User: The target is an HdeA/HdeB family protein from Aliiroseovarius, possibly one domain of it: MRLSTILIAILTATVGRADMIDLDDPAAFCTQMAQAYDWSDNSDAVANCPCSFAGLKDQMTPGMFGITLNWQLDPATLRTNLPEDMTIANFYDTVAPVFGSVEQACGPMR

The starting minibinder is: MFFFFFYINFVLIIILLYEEAVENLDDEDRERLEELLEKEIKEFRKDIREFRREVRENPGESRRERRERFREIVQKFVSEVVKIIKEFQ

Predicted starting complex, target first:
């Protein structure tokens, strides 16, 4: 309880969304991201997002890519969207290296 | 409040990783894990307080430089917490 409460206080995003994402339209995804997280003062995020989208798409299966994009737009969807045979630890181990590679190639999405 | 999109979502994953890990721990291991995580959370809070002070004291610093320093603080925290949780899996 105390630890979960402290971590939630650090993470302030409480927005839930149930949007359909077009896995072939980086501009639509990046527009949704910029709106969800207010990138008006974050030109690096705006500039790097399409490159990051392409990198994630290239390095993930379509299923994992869809789960990943939904997670990025709405963090609460992760637990619901994971396959029953995939743990959170397995998801992290799968996507963390890809995010590292994409950041190296495209610059950070800050 | 500063948000770096990809890293903030990794902070949420820490909560989920913790919940997943404690499901299989006895009381002794859970208490040990929580001790280690509480120490890291305190270090993170200290880093954030220092970051906020530095922002106030250096108003000429660019937004890019501030975001990079914040990103480094969050990256360090996520990396250390994940490493700790994995030791209990």
């Amino acid at each position: 309880m105390r630890l979960s409460t402290i971590l939630i206080a650090i993470l302030t995003a409480t927005v839930g969304r149930a949007d359909m994402i077009d896995l072939d339209d980086p501009a639509a995804f990046c527009t949704q991201m910029a709106q969800a997280y207010d990138w008006s003062d974050n030109s690096d995020a705006v500039a790097n997002c399409p490159c990051s989208f392409a990198g994630l798409k290239d390095q993930m299966t379509p299923g994992m890519f869809g789960i990943t994009l939904n997670w990025q737009l709405d963090p609460a969807t992760l637990r619901t969207n994971l396959p029953e045979d995939m743990t959170i630890a397995n998801f992290y181990d799968t996507v963390a290296p890809v995010f590292g590679s994409v950041e190296q190639a495209c610059g950070p999405m800050r | 409040m500063f948000f770096f999109f990809f890293y903030i979502n990794f902070v949420l994953i820490i909560i989920l990783l913790y919940e997943e890990a404690v499901e299989n721990l006895d009381d002794e291991d859970r208490e040990r894990l929580e001790e280690l995580l509480e120490k890291e959370i305190k270090e993170f809070r200290k880093d954030i307080r220092e970051f906020r002070r530095e922002v106030r004291e250096n108003p000429g610093e660019s937004r890019r430089e501030r975001r990079e320093r914040f990103r480094e603080i969050v990256q360090k925290f996520v990396s250390e917490v994940v490493k700790i949780i994995k030791e209990f899996q």

Expert: All structures here are computed, and every effect on binding is judged from those predictions rather than measured.

User: What happens with L16K and E20S in the binder?

Expert: Predicted binding is reduced, so neither is kept. In the binder's first helix, Leu16 rests against target Ile88, while Glu20 touches Thr87 and Ile88 and hydrogen-bonds to the backbone of Ile88 and Ala89. The variant has no reliable placement. A charge beside Ile88 or serine's short reach could each be responsible.

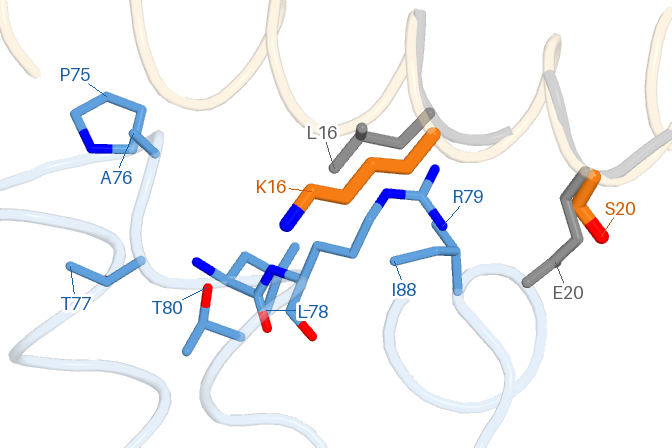
L16K and E20S overlaid on the earlier pose near target Arg79 and Ile88, with old side chains gray, new ones orange and target residues blue. The close-ups each come from a single predicted structure, whose polar contacts are dashed; some don't hold up in repeat predictions, and the text doesn't count them.

User: What about K86W?

Expert: It is a predicted loss, and Lys86 stays. This lysine in the binder's third helix forms a salt bridge with target Asp93. Tryptophan cannot supply that charge, which may be why the variant's position on the target becomes uncertain.

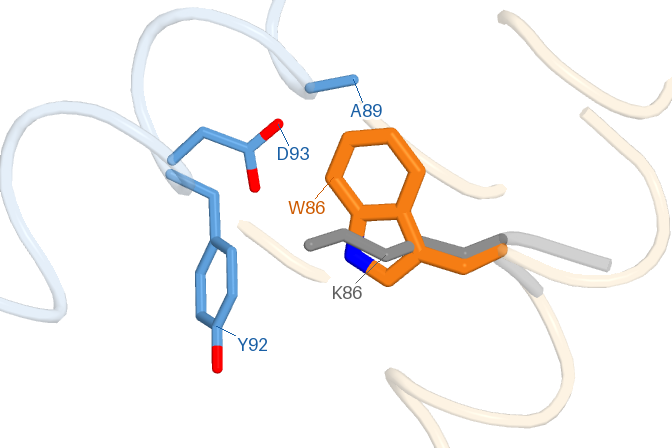
K86W overlaid on the earlier pose, with target Ala89, Tyr92 and Asp93.

User: How do I13K and L37V fare together?

Expert: They come out behind in the prediction and are dropped. Binder Ile13 sits among target Trp71, Leu78, Ile88, Phe91 and Tyr92, whereas Leu37, in the second helix, only grazes target Leu3. No dependable pose emerges. Burying lysine's charge in that hydrophobic pocket is the likelier cause, though the replacements are not separated.

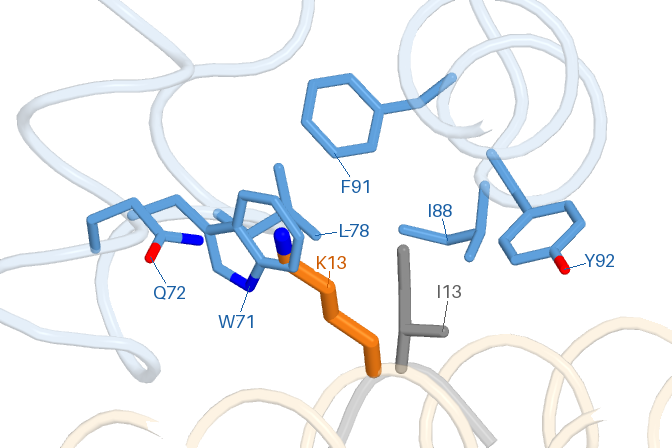
I13K overlaid on the earlier pose among target Trp71, Leu78, Ile88, Phe91 and Tyr92.

User: And N9P?

Expert: The modelled interaction gets stronger, and this becomes the working design. Asn9, in the first helix, touches target Trp71 and Gln72 and hydrogen-bonds to their backbone. Proline gives up those bonds but stays against both residues and adds Pro75, while binder Ile8 picks up target Tyr37. Proline usually strains a helix, but its compact nonpolar ring seems to fit this surface well.

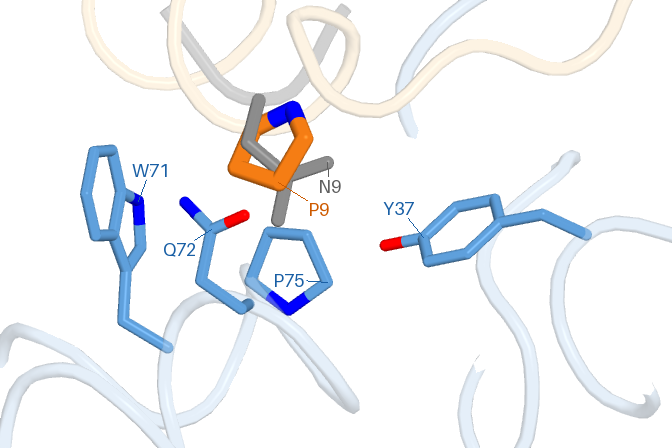
N9P with target Tyr37, Trp71, Gln72 and Pro75.

User: What does F10D do to the working design?

Expert: It brings a large predicted gain and is carried forward. Binder Phe10 lies against target Trp71, Tyr92, Ala96 and Phe99; aspartate instead forms a salt bridge with Arg110. The pose shifts, and binder Phe6 leaves target Gln72, Phe99 and Met109 for Trp39, Asn42 and Arg110. Losing aromatic packing is often costly, so the benefit may come from the new seating as much as from the charge pair.

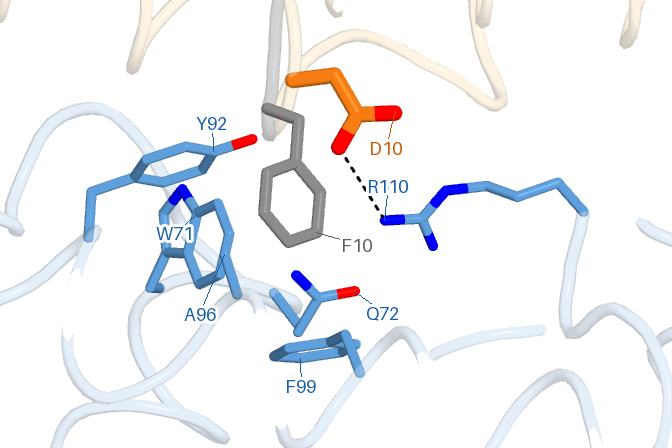
F10D with target Trp71, Tyr92, Ala96, Phe99 and Arg110.

User: The next step is Q75Y with Q89E. What is the result?

Expert: Predicted binding is essentially unchanged, and the working design stays as it is. Tyrosine in the third helix hydrogen-bonds to target Glu103 just as Gln75 does. Binder residue 89, just beyond that helix, only brushes target Ala89 as either glutamine or glutamate.

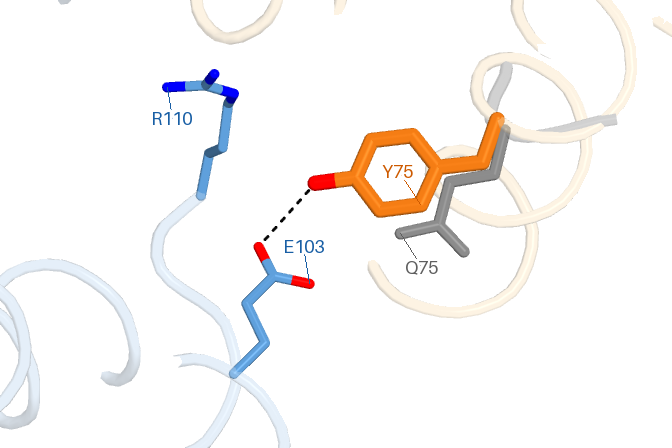
Q75Y near target Glu103 and Arg110, with the old binder overlaid on the new pose.

User: What comes of F6P and L17A?

Expert: The pair is predicted to be helpful, and both join the working design. In the first helix, Phe6 touches target Tyr37, Trp39, Asn42 and Arg110, with a backbone hydrogen bond to Arg110; proline retains only the packing against Arg110. Leu17 touches target Ile88, Ala89 and Tyr92; alanine keeps only Ile88.

Elsewhere, binder Glu20 and Arg71 gain salt bridges to target Arg79 and Glu103 respectively, and binder Val78 meets target Tyr92. Binder Glu20 loses its bond to Ala89, and binder Arg67 its bonds to Asn42 and Asp44. Smaller side chains may let the helices settle better, but neither replacement can be credited alone.

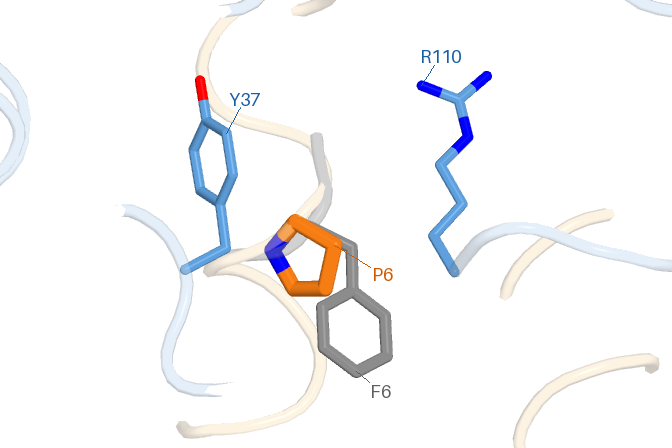
F6P near target Tyr37 and Arg110, with the old binder overlaid on the new pose.

User: What about F5W together with P9W?

Expert: The modelled interaction gets much weaker, and both are discarded. Binder Phe5 leans on target Tyr37. Pro9 now nestles among target Tyr37, Trp71, Gln72 and Pro75, with a backbone hydrogen bond to Trp71. The variant cannot be placed with confidence, plausibly because the tryptophans crowd a surface that fits smaller rings.

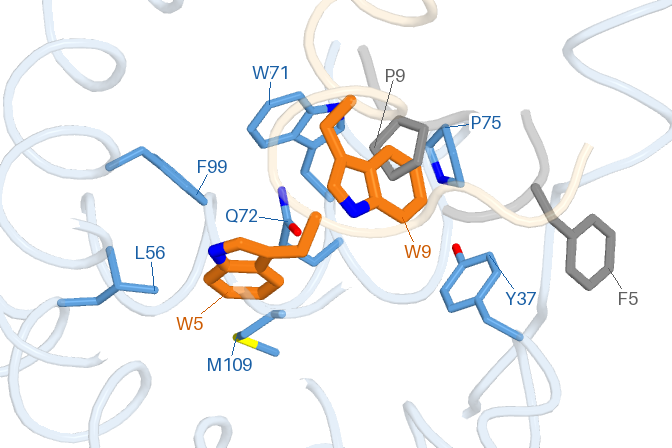
F5W and P9W with target Tyr37, Trp71, Gln72 and Pro75.

User: How does the design respond to L12T and I13L?

Expert: Predicted binding is improved, so the working design takes both. Binder Leu12 touches target Pro75, and threonine adds Leu11. Leucine at 13 keeps isoleucine's contacts with target Trp71, Ile88, Phe91 and Tyr92 and also reaches Leu78, which Ile13 no longer touches at this stage. Binder Arg67 regains its hydrogen bond to target Asn42, while binder Leu16 loses Ile88. A better-filled pocket is a reasonable explanation, though threonine may contribute too.

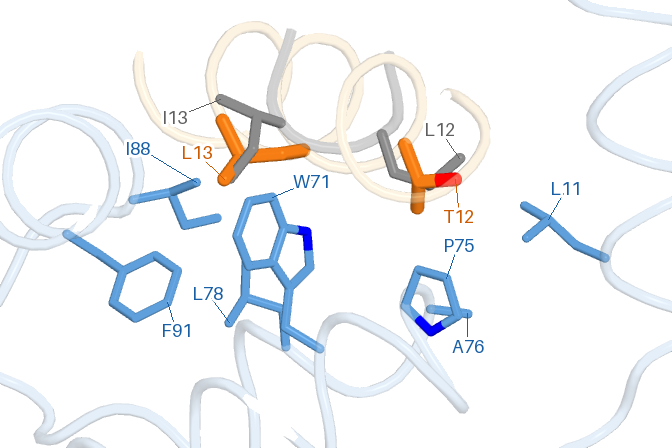
L12T and I13L with target Leu11, Trp71, Pro75, Leu78, Ile88 and Phe91.

User: And V74M with Q89E?

Expert: They are predicted to be harmless but bring no benefit, and are not kept. Binder position 74, in the third helix, has no consistent target contact with either side chain. Glu89 keeps glutamine's contact with target Thr87 and adds a hydrogen bond. Binder Gln75 and Lys86 also gain bonds to target Glu103 and Asn90 respectively. Such bonds may add little because water competes for the same groups.

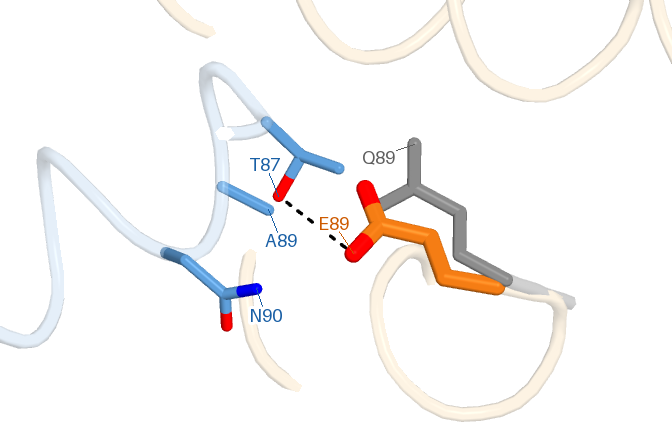
Q89E with target Thr87, Ala89 and Asn90.

User: What does P9K do?

Expert: It causes a large predicted loss, so proline stays. With lysine, no trustworthy pose is found. A long, charged side chain probably suits the snug site among target Tyr37, Trp71, Gln72 and Pro75 poorly. As the only replacement, it shows that binder position 9 is sensitive in its own right.

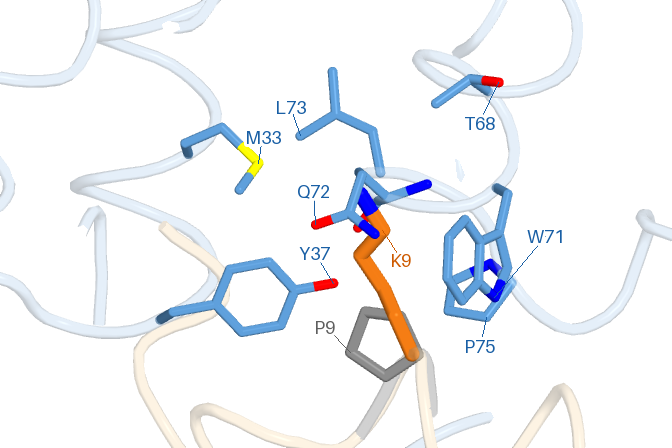
P9K overlaid on the earlier pose, with target Tyr37, Trp71, Gln72 and Pro75.

User: What about I15M and R64K?

Expert: The prediction comes out about level, leaving the working design unaltered. In the first helix, methionine makes fuller contact with target Leu7 than Ile15 does. In the third, lysine preserves Arg64's salt bridge with target Asp44, suggesting that either positive side chain serves there.

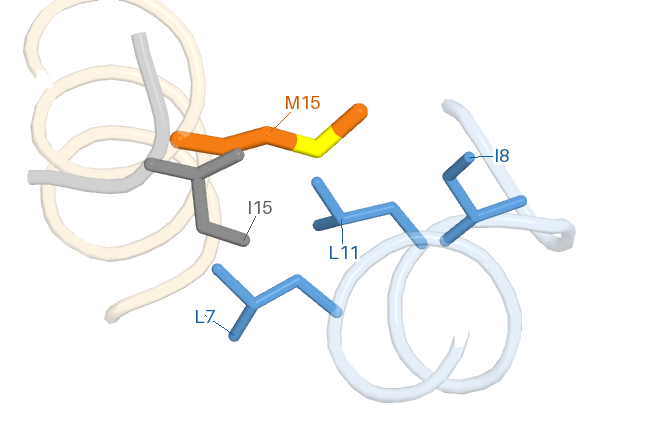
I15M with target Leu7, Ile8 and Leu11.

User: How do P6Y and L13F turn out?

Expert: They fall far behind in the prediction, and neither is adopted. Tyr6 adds target Trp39 and Asn42 to proline's Arg110 contact, plus a backbone hydrogen bond to Arg110. Phe13 keeps target Trp71, Ile88 and Tyr92 but loses Leu78 and Phe91. Binder Val82 also loses target Ala89, although binder Ile8, Arg63 and Arg67 gain interactions. The ring at 13 may fit the pocket badly, or bulk at 6 may disturb the seating. Added contacts alone do not make a better design.

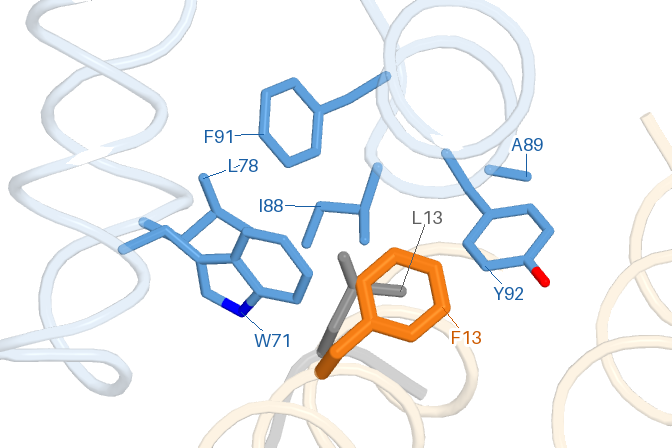
L13F with target Trp71, Leu78, Ile88, Phe91 and Tyr92.

User: What is the effect of T12V and Q89L?

Expert: This step is predicted to be harmful and is set aside. Binder Val12 keeps target Pro75 but loses threonine's contact with Leu11. Leu89 touches target Thr87 as glutamine does, and binder Leu16 regains Ile88. Both replacements remove polar groups, but these small contact changes do not clearly explain the result.

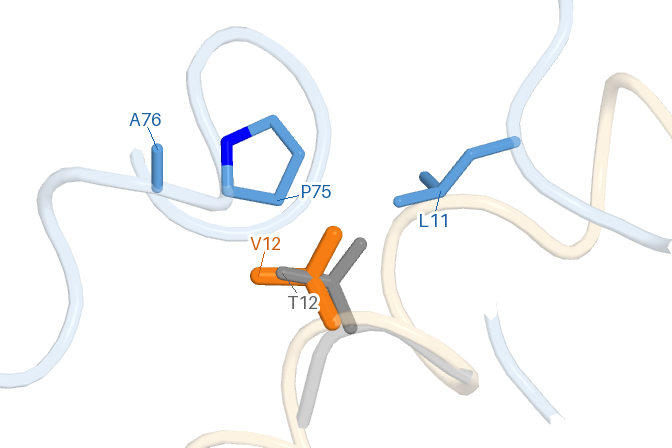
T12V with target Leu11, Pro75 and Ala76.

User: And E20M?

Expert: Predicted binding is sharply reduced, so Glu20 remains. This binder glutamate pairs with target Arg79, lies against Thr87 and Ile88, and hydrogen-bonds to the Ile88 backbone. With methionine, the binder's placement is unresolved. Methionine has similar length but no carboxylate, so the polar interactions probably matter, which also fits the earlier loss involving serine.

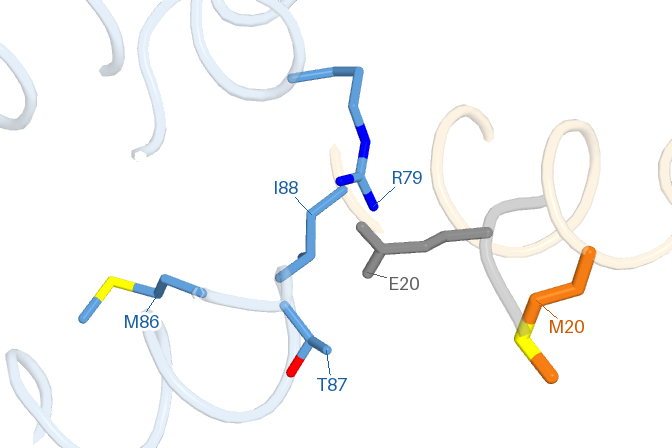
E20M overlaid on the earlier pose, with target Arg79, Thr87 and Ile88.

User: What happens with P9G and R64Q?

Expert: The modelled interaction gets weaker, and both are left out. Binder Gly9 only skims target Pro75, losing proline's contacts with Tyr37, Trp71 and Gln72. Binder Gln64 exchanges the salt bridge with target Asp44 for a hydrogen bond. Either the emptied site or the missing charge could account for the loss.

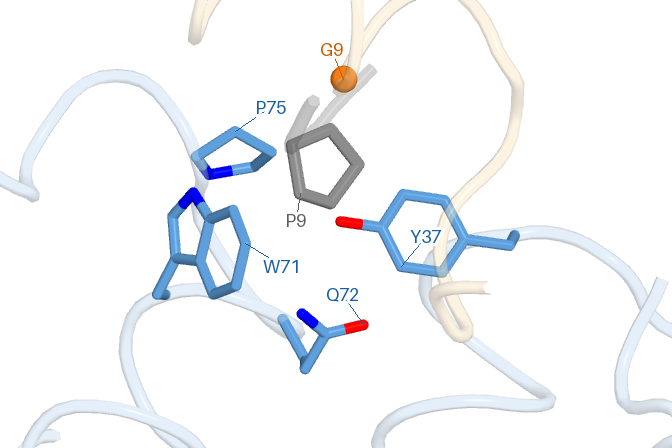
P9G with target Tyr37, Trp71, Gln72 and Pro75.

User: What about R63G?

Expert: It makes no real difference to predicted binding and is not carried forward. Arg63, in the third helix, forms a salt bridge with target Asp41, while glycine makes no lasting contact. Binder Tyr18 and Glu34 pick up target Leu3. The bridge may be dispensable, or those contacts may offset it.

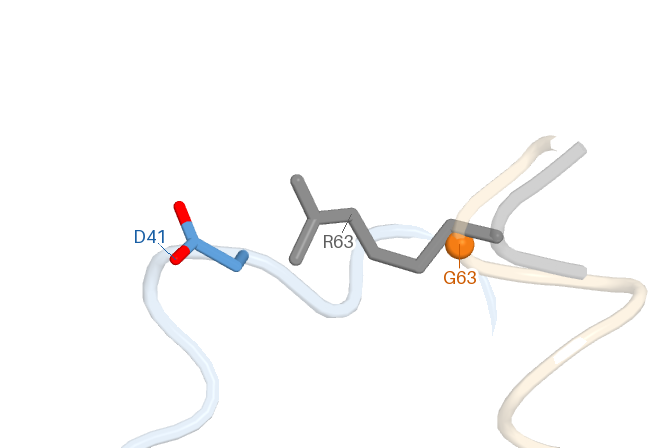
R63G beside target Asp41.

User: Which design is best overall?

Expert: The one carrying F6P, N9P, F10D, L12T, I13L and L17A, which is far ahead of the start in predicted binding and has a confidently modelled interface: MFFFFPYIPDVTLIILAYEEAVENLDDEDRERLEELLEKEIKEFRKDIREFRREVRENPGESRRERRERFREIVQKFVSEVVKIIKEFQ

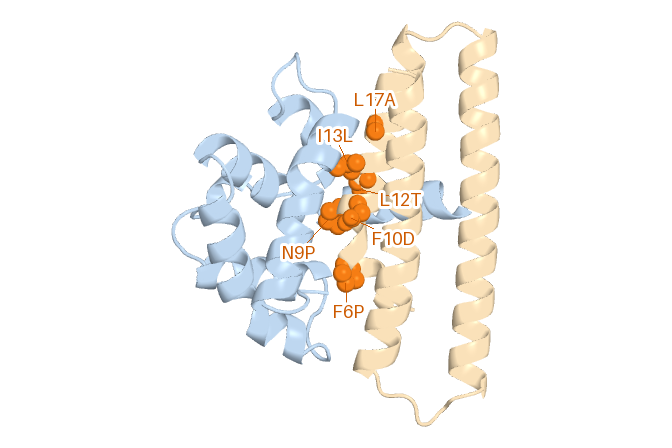
The final complex, with the target pale blue, the binder pale orange and side chains that differ from the start as orange spheres.

User: What does this target want from a binder?

Expert: The predictions favor a first helix with closely fitting side chains and well-placed acids. Binder position 9 does best with compact proline against target Tyr37, Trp71, Gln72 and Pro75. Position 13 favors an aliphatic residue such as leucine in the pocket of target Trp71, Leu78, Ile88, Phe91 and Tyr92. Binder Asp10 pairs with target Arg110, and binder Glu20 with Arg79 and the Ile88 backbone. Binder Pro6, Thr12 and Ala17 are also favored, though each arrives with another replacement.

On the third helix, the predictions support positive side chains: binder Lys86 facing target Asp93, arginine or lysine at 64 facing Asp44, and Arg71 facing Glu103, although that last position is never varied. Binder positions 15, 63, 74 and 75 appear tolerant.

The predictions argue against lysine or phenylalanine where the working design has Pro9 and Asp10 respectively, and against losing the charge at 20 or 86. With less certainty, because the replacements come in pairs, they also disfavor tryptophan or glycine at 9, lysine or phenylalanine at 13, and aromatic bulk at 6.